# Side Chains at an Antibody Interface: Questions and Answers

The target is a small cytosolic protein from Bacilli, possibly one domain of a larger one. Its binding site is mostly helical and rich in glutamate, with methionines nearby. The binder is an antibody Fv. Every structure and binding effect described here is a computational prediction, not a measurement.

Target sequence: MKTFYDVQQLLKRFGMIVYTGNRLGDLELMEEELQEIYEMKMLEQDNYLVAKMILRNEISRERDKHESNN

Starting design: VH: QVQLQESGPGLVKPSETLSLTCTVSGGSISNAKLTWIRQPPGKGLEWIGYIVDGGSPNYNPSLKSRVTISVDTSKSQFSLKLSSVTAADTAVYYCATRYYDRGRGYVRTDVWGHGTTVTVSS VL: DIQMTQSPSSVSASVGDRVTITCRASQGIYSFLAWYQQKPGKAPKLLIYAASRLQSGVPSRFSGSGSGTDFTLTISSLQPEDFATYYCQQKYNGTATFGQGTKVEIK

Here is the predicted structure of the unmutated complex.
């Protein structure tokens, strides 16, 4: 687990469909799904924490873009 | 096809412990979120808590001091105990599972029991 | 604790009407929100999760939107089988809280 692509591939295995048109909304959806599979013990803690960090970094980056464009 | 059925006494005296069992058939309770929800007569839904086998339970803070949820994988069951009951605990009690169905490409699946009425009365 | 407030408490509507139900969280919950349908004497049925994702087998006339604190469930064209009570539920931080419900009934 190293990249955002790795998080996408992980969630795709659980039926997560790539959602286009609203990147911030897609990232927040991925964060909820990631938490769900972790709570179900379908994901090891180390992988969860790394994936969560990757998603939080992407969300922060996307929010900075939205603030700059206002 | 996963099915859930609640069982236990329909009448419980005040101050005693309410005890219910949910039996899961047609599937495994491993890697599933095992949940209890209740609904008082004429009122809305109240989440009680959940457990995953091998994990610590998560409880509604308003009930946490009185509630215990446990799982028995060998019997394909999970249970609810609610201590020190009062008339306010009269409700329909539902069990529910959420899991990813591997036979369908890991489709997220929600299944609820039919509910069982528990009355707390002297 | 996160409180969930639904509006309206009830809606009188006719078949074919567009129905909108709102849910407000007492604090930010991102998109960690679900919508349920419940008919009398029946267990609730999951309609929408993650604020906007339609559960498998749920008709496309149902849609959800919102993030943060304000969320909406919309039924684009009400059908006879849609007369029911609808609940939102947050699942932020491993806890869950239901709204008080919105009853959709025949006008």
């Amino acid at each position: 687990m190293k990249t955002f692509y790795d998080v996408q591939q992980l969630l795709k295995r659980f039926g997560m469909i790539v959602y286009t048109g609203n990147r911030l909304g897609d990232l927040e959806l991925m964060e909820e799904e990631l938490q769900e599979i972790y709570e179900m013990k379908m994901l090891e803690q180390d992988n969860y924490l790394v994936a969560k960090m990757i998603l939080r970094n992407e969300i922060s980056r996307e929010r900075d873009k939205h603030e700059s464009n206002n | 096809q996963v099915q859930l059925q609640e069982s236990g006494p329909g009448l419980v005296k005040p101050s005693e412990t309410l005890s219910l069992t949910c039996t899961v058939s047609g599937g495994s309770i491993s890697n599933a979120k095992l949940t209890w929800i209740r609904q008082p007569p004429g009122k809305g839904l109240e989440w009680i808590g959940y457990i995953v086998d091998g994990g610590s339970p998560n409880y509604n803070p308003s009930l946490k001091s009185r509630v215990t949820i446990s799982v028995d994988t060998s019997k394909s069951q999970f249970s609810l105990k609610l201590s020190s009951v009062t008339a306010a605990d009269t409700a329909v009690y539902y069990c529910a599972t959420r899991y990813y169905d591997r036979g369908r490409g890991y489709v997220r699946t929600d299944v609820w029991g039919h509910g069982t009425t528990v009355t707390v009365s002297s | 604790d996160i409180q969930m407030t639904q509006s309206p408490s009830s809606v009188s509507a006719s078949v074919g009407d567009r129905v909108t139900i709102t849910c407000r969280a007492s604090q930010g919950i991102y998109s960690f929100l679900a919508w349920y349908q419940q008919k009398p004497g029946k267990a609730p049925k999951l309609l929408i999760y993650a604020a906007s994702r339609l559960q498998s087998g749920v008709p496309s006339r149902f849609s959800g939107s919102g993030s943060g604190t304000d969320f909406t469930l919309t039924i684009s064209s009400l059908q006879p089988e849609d007369f029911a009570t609808y609940y939102c539920q947050q699942k932020y931080n491993g806890t869950a809280t239901f709204g008080q419900g919105t009853k959709v009934e025949i006008k």

Numbering is sequential along each chain, not by an antibody scheme. Binder residues are marked VH or VL, and unmarked residues are the target's. Each variant is made from, and compared with, the best design so far, called the working design.

## 1. VL F32R

Q: Would you expect VL F32R to loosen the binder's hold on the target?

A: No, the predicted hold is about the same. The phenylalanine in CDR-L1 rests against E31, E32 and Q35, while arginine contacts only E32, forming a salt bridge. The pose shifts and VH R108 loses its bridge to E33, so gains and losses may cancel. The change is not kept.

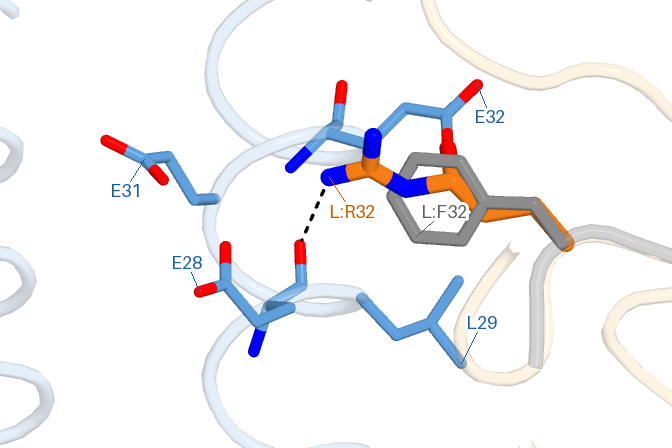
VL F32R near target E28, L29, E31 and E32, with the old binder laid onto the new pose, the old side chain gray, the new one orange and target residues blue. Each close-up shows one of several predicted models, with close polar atoms joined by dashes; only those that persist from model to model count as bonds in the text.

## 2. VL G94Y

Q: Does VL G94Y weaken the interaction?

A: Yes, it is predicted to. This CDR-L3 glycine only grazes Q35 and E39, and with tyrosine there the binder finds no reliable placement. The ring may lack room, or the loop may need glycine's flexibility. Glycine stays.

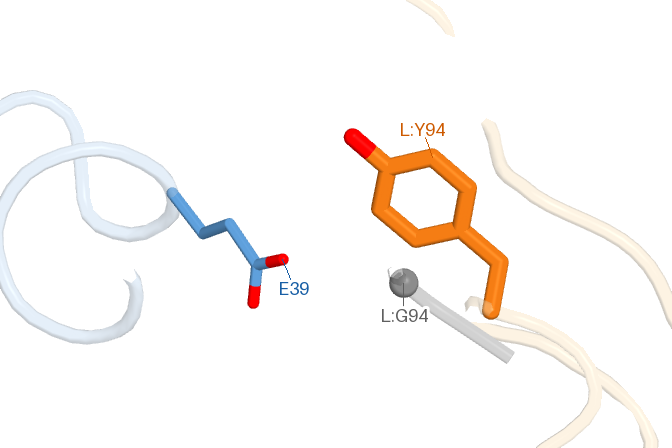
VL G94Y near target E39, with the variant laid onto the earlier design's pose.

## 3. VL F32Y

Q: Would VL F32Y hurt the binder's grip?

A: No, predicted binding holds steady. Tyrosine trades the contacts with E31, E32 and Q35 for packing against E28 and a hydrogen bond to E31. VH K33 meanwhile loses its salt bridge to E39. It looks like an even exchange, and the working design stands.

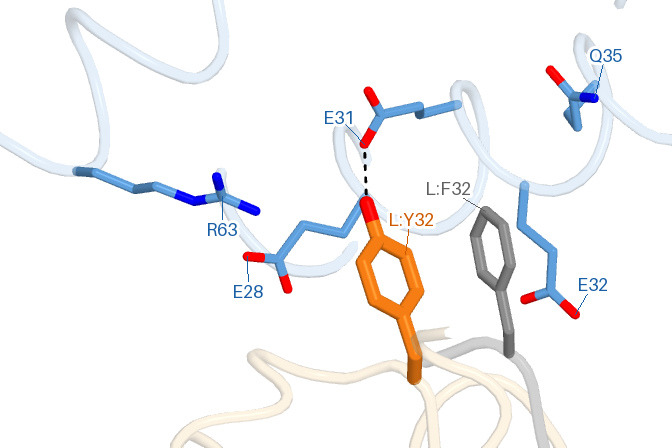
VL F32Y among target E28, E31, E32, Q35 and R63.

## 4. VH N31G

Q: True or false: with VH N31G, the binder holds the target less well.

A: False; it is predicted to bind about as well. The CDR-H1 asparagine hydrogen-bonds to the M40 backbone and leans on M42, whereas glycine scarcely reaches either. VH Y50 picks up contact with E39. The asparagine seems dispensable, but with nothing gained it remains.

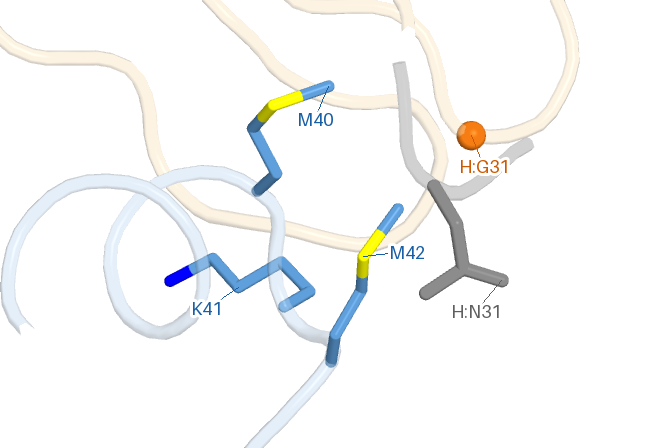
VH N31G beside target M40, K41 and M42.

## 5. VL A50N

Q: Suppose only variants that improve binding are worth making. Does VL A50N qualify?

A: It qualifies; predicted binding goes up. The CDR-L2 alanine touches L29 and hydrogen-bonds to E32 through its backbone. Asparagine keeps the L29 contact and bonds to E32 with its side chain. A short amide probably suits this spot beside a carboxylate, even though VL K91 loses its salt bridge to E36. This becomes the working design.

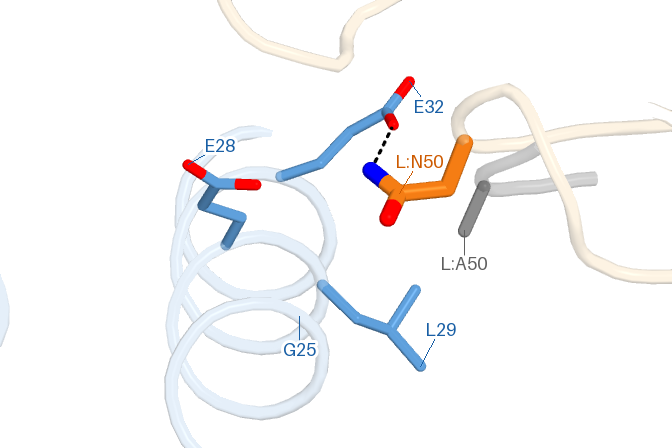
VL A50N with target G25, E28, L29 and E32.

## 6. VL Y30F and VL S31Y

Q: Gain, loss or no change from VL Y30F with VL S31Y?

A: A predicted loss. In CDR-L1, VL Y30 has little target contact, and its replacement settles against E28. VL S31 gives up a hydrogen bond to E28, and the larger tyrosine reaches G25 and bonds to T20. The pose shifts, and the bridge from VH R108 to E33 breaks. The added bulk may displace the binder, though neither change is isolated. Both are dropped.

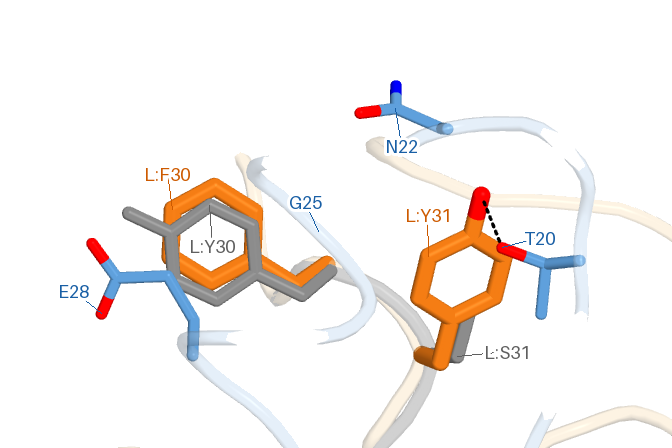
VL Y30F and VL S31Y near target T20, N22, G25 and E28, with the old binder laid onto the new pose.

## 7. VL F32Y and VL N50I

Q: Would you expect VL F32Y with VL N50I to loosen the hold?

A: Yes, the modelled hold loosens. The tyrosine again meets E28 and hydrogen-bonds to E31. Isoleucine lies against L29 and E32 but cannot supply the asparagine's hydrogen bond. Since VL F32Y alone is neutral in the starting design, isoleucine is the likelier cause. Neither is kept.

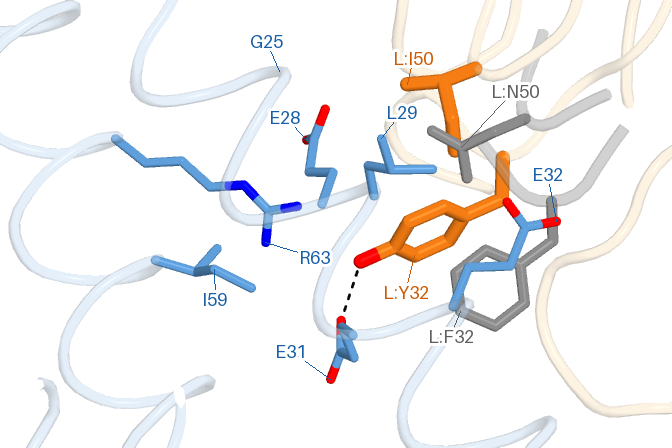
VL F32Y and VL N50I with target E28, L29, E31, E32 and R63.

## 8. VH K33Y and VL G94H

Q: Does pairing VH K33Y with VL G94H weaken the interaction?

A: Yes, the prediction is far weaker, with no dependable pose. The CDR-H1 lysine forms salt bridges with E36 and E39, which uncharged tyrosine cannot replace. Histidine puts a ring at VL 94, where tyrosine also fares poorly. Either could be responsible, and both are discarded.

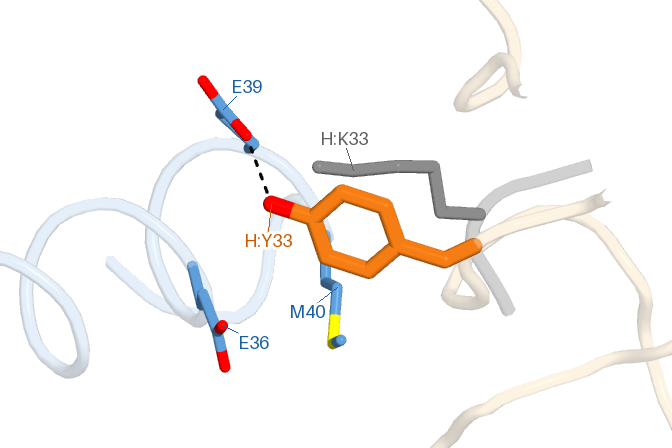
VH K33Y facing target E36, E39 and M40.

## 9. VH Y100L and VL R53Y

Q: Would VH Y100L with VL R53Y hurt the grip?

A: No, the predicted grip improves. In CDR-H3, the tyrosine contacts M40 and M42, and leucine contacts F14 and M42, a suitably nonpolar pair. In CDR-L2, the arginine's salt bridge to D26 gives way to a tyrosine that covers G25 and L29 and hydrogen-bonds to the D26 side chain and the G25 and D26 backbone. The credit cannot be divided, and both changes enter the working design.

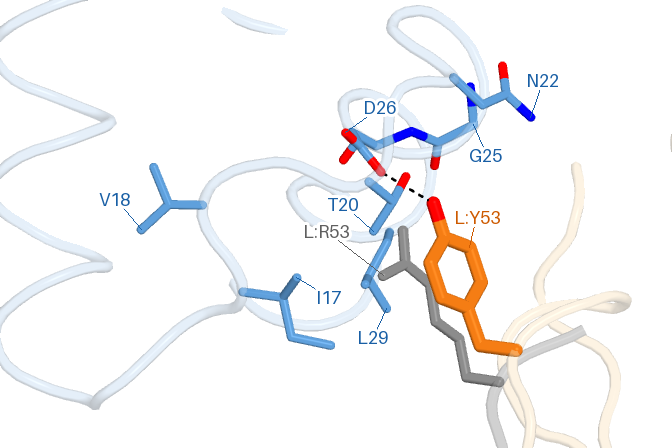
VL R53Y near target V18, T20, G25, D26 and L29.

## 10. VL Y53W

Q: True or false: with VL Y53W, the binder holds the target less well.

A: False; computed binding is about level. Tryptophan loses the hydrogen bonds to G25 and D26 but spreads over V18, T20 and L29, while VL N50 gains a bond to the E28 backbone. Broader packing apparently makes up for the polar contacts. Tyrosine stays.

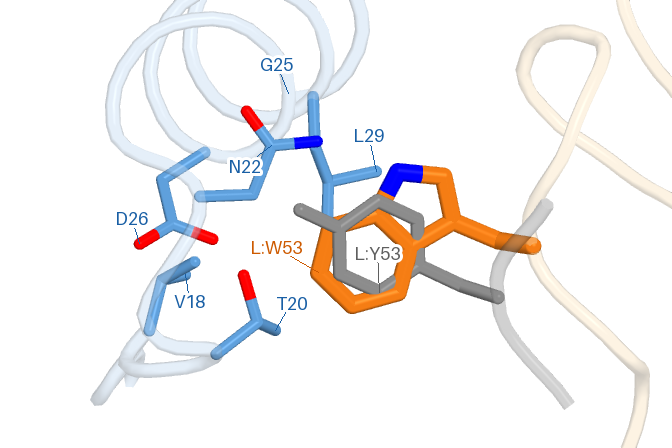
VL Y53W near target V18, T20, G25, D26 and L29.

## 11. VL N50M

Q: If only improvements count, does VL N50M qualify?

A: It doesn't; predicted binding falls sharply. The asparagine hydrogen-bonds to E32 and the L29 backbone. Methionine is longer and has no donor in its side chain, and the complex no longer takes a trustworthy pose. As with isoleucine, this suggests the position prefers something short and polar. Asparagine remains.

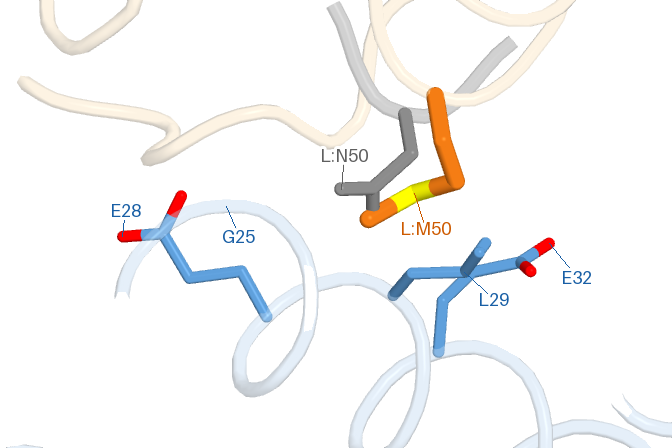
VL N50M with target G25, E28, L29 and E32.

## 12. VH G55R

Q: Gain, loss or no change from VH G55R?

A: A large predicted loss. The CDR-H2 glycine merely brushes K41, while arginine presses against it and hydrogen-bonds to its backbone. Elsewhere, VH K33 loses packing with E39, VH R98 with M40 and VH L100 with F14. The contacts do not clearly explain so steep a drop; the loop may depend on glycine for its shape. The change is dropped.

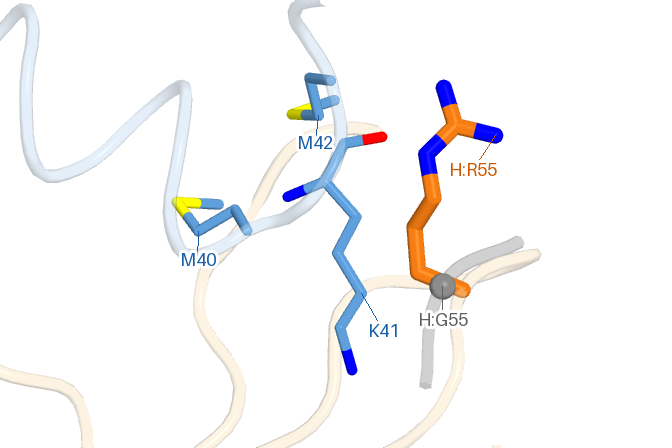
VH G55R beside target M40, K41 and M42, with the old binder laid onto the new pose.

## 13. VL S31A

Q: Would you expect VL S31A to loosen the hold?

A: Yes, the predicted hold is much looser. The serine now makes only slight contact with E28 and E32. With alanine the pose shifts, this position meets T20, and VH K33 loses its salt bridge to E39. Both replacements for this serine come with a moved binder, so it may help set the orientation, though its own contacts do not show how. Serine stays.

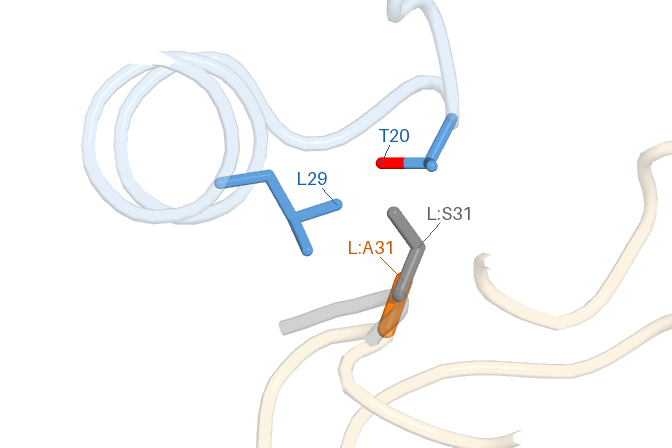
VL S31A near target T20 and L29, with the old binder laid onto the new pose.

## 14. VL Y30R

Q: Does VL Y30R weaken the interaction?

A: No, the modelled interaction tightens. The tyrosine now lies against E31 and R56. Arginine keeps both contacts and adds a salt bridge to E31, which seems to outweigh the nearby like charges of R56 and R63. VH K33 also gains contact with M40. This becomes the working design.

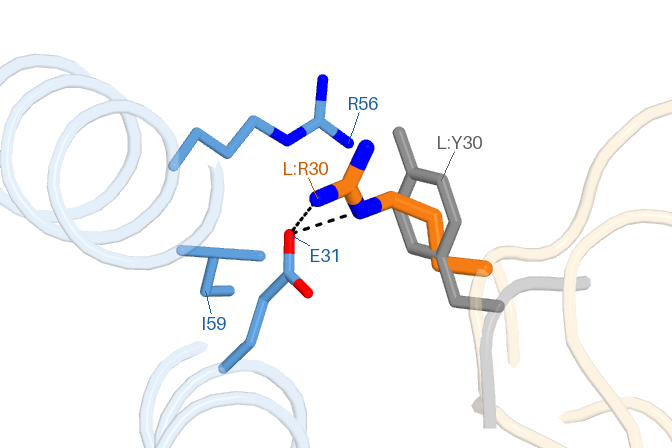
VL Y30R with target E31, R56 and I59.

## 15. VH N31G and VL N50A

Q: Would VH N31G with VL N50A hurt the grip?

A: Yes, predicted binding weakens. Glycine largely gives up the contact with M42. Alanine still touches L29 and bonds to E32 through its backbone, but the asparagine's bonds to E32 and the E28 and L29 backbone are gone. VH N31G alone is neutral in the starting design and VL A50N alone helps, so the reversal at VL 50 is the probable cause. Neither is kept.

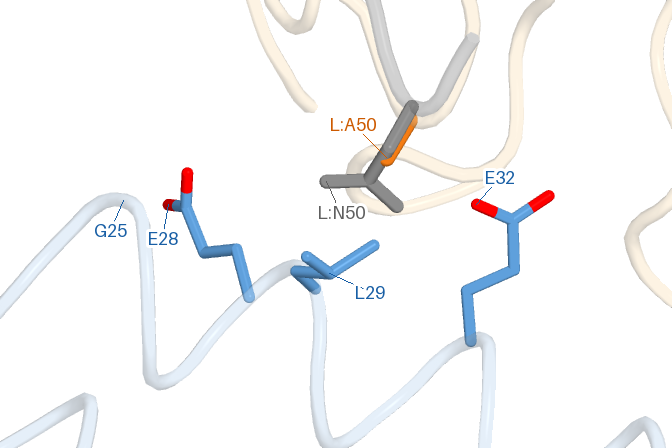
VL N50A with target G25, E28, L29 and E32.

## 16. VL F32E

Q: True or false: with VL F32E, the binder holds the target less well.

A: True, it is predicted to bind less well. The ring's spread across E31, E32 and Q35 shrinks to a carboxylate beside the target's own E32, and VL R30 loses packing with E31 and R56. Since arginine and tyrosine are tolerated here, charge repulsion is the likely problem. Phenylalanine stays.

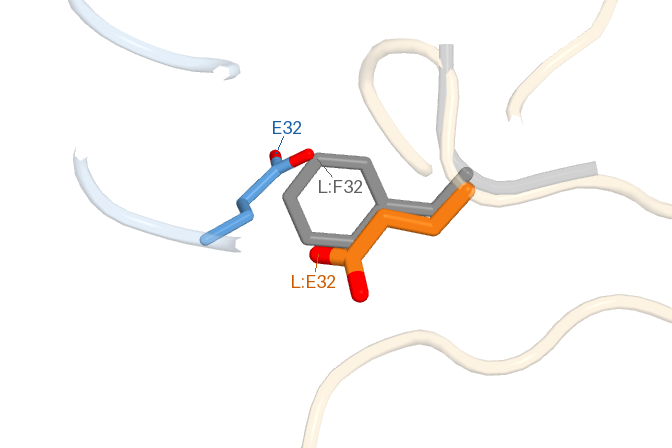
VL F32E beside target E32, with the old binder laid onto the new pose.

## 17. VH R102L and VL T95P

Q: If only improvements count, does VH R102L with VL T95P qualify?

A: It qualifies; predicted binding rises. The CDR-H3 arginine barely reaches R13, and neither the leucine nor the old or new residue at VL 95 in CDR-L3 holds a steady target contact. Elsewhere, VH R98 gains a salt bridge to E32, VH Y99 meets M16 and M40, and VH L100 leaves M42. The effect is probably indirect, through loop shape, and cannot be assigned to either change. Both are kept.

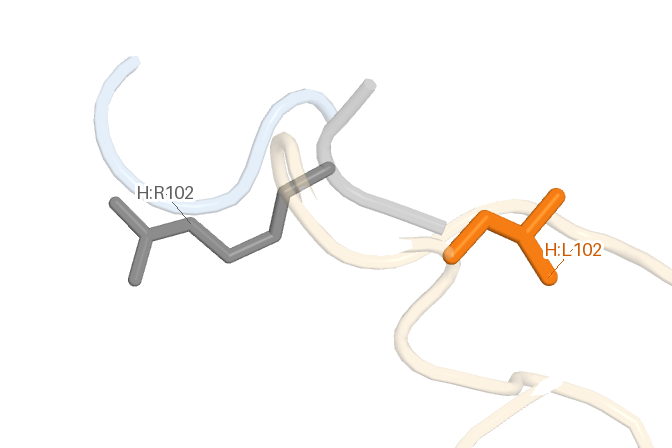
VH R102L, with the old binder laid onto the new pose and no target residue close enough to draw.

## What this target wants

The best design carries VH Y100L and VH R102L together with VL Y30R, VL A50N, VL R53Y and VL T95P. It is predicted to bind far better than the start, with a confidently modelled interface.

Final design: VH: QVQLQESGPGLVKPSETLSLTCTVSGGSISNAKLTWIRQPPGKGLEWIGYIVDGGSPNYNPSLKSRVTISVDTSKSQFSLKLSSVTAADTAVYYCATRYLDLGRGYVRTDVWGHGTTVTVSS VL: DIQMTQSPSSVSASVGDRVTITCRASQGIRSFLAWYQQKPGKAPKLLIYNASYLQSGVPSRFSGSGSGTDFTLTISSLQPEDFATYYCQQKYNGPATFGQGTKVEIK

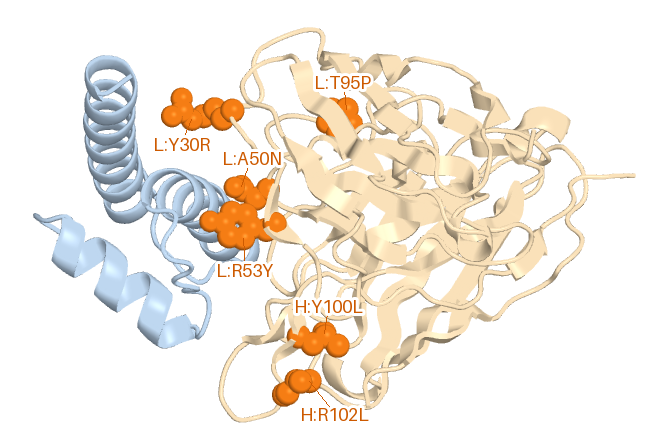
The whole final complex, with the target pale blue, the binder pale orange and side chains that differ from the start as orange spheres.

The predictions favor positive charges facing the glutamates: VH K33 at E36 and E39, VH R98 at E32, VH R108 at E33 and VL R30 at E31. The methionines M16, M40 and M42 are covered by VH V52, VH Y99 and VH Y106, though these positions are not varied here.

Around L29, they favor a short amide at VL 50 that can hydrogen-bond to E32 and the target backbone, with an aromatic at VL 53, where tyrosine and tryptophan do about equally well. VL 32 accepts phenylalanine, tyrosine or arginine.

They disfavor an acid at VL 32, nonpolar side chains at VL 50, and the replacements tried for VL S31, VL G94 and VH G55. Those small residues hardly touch the target, yet the predictions favor leaving them in place.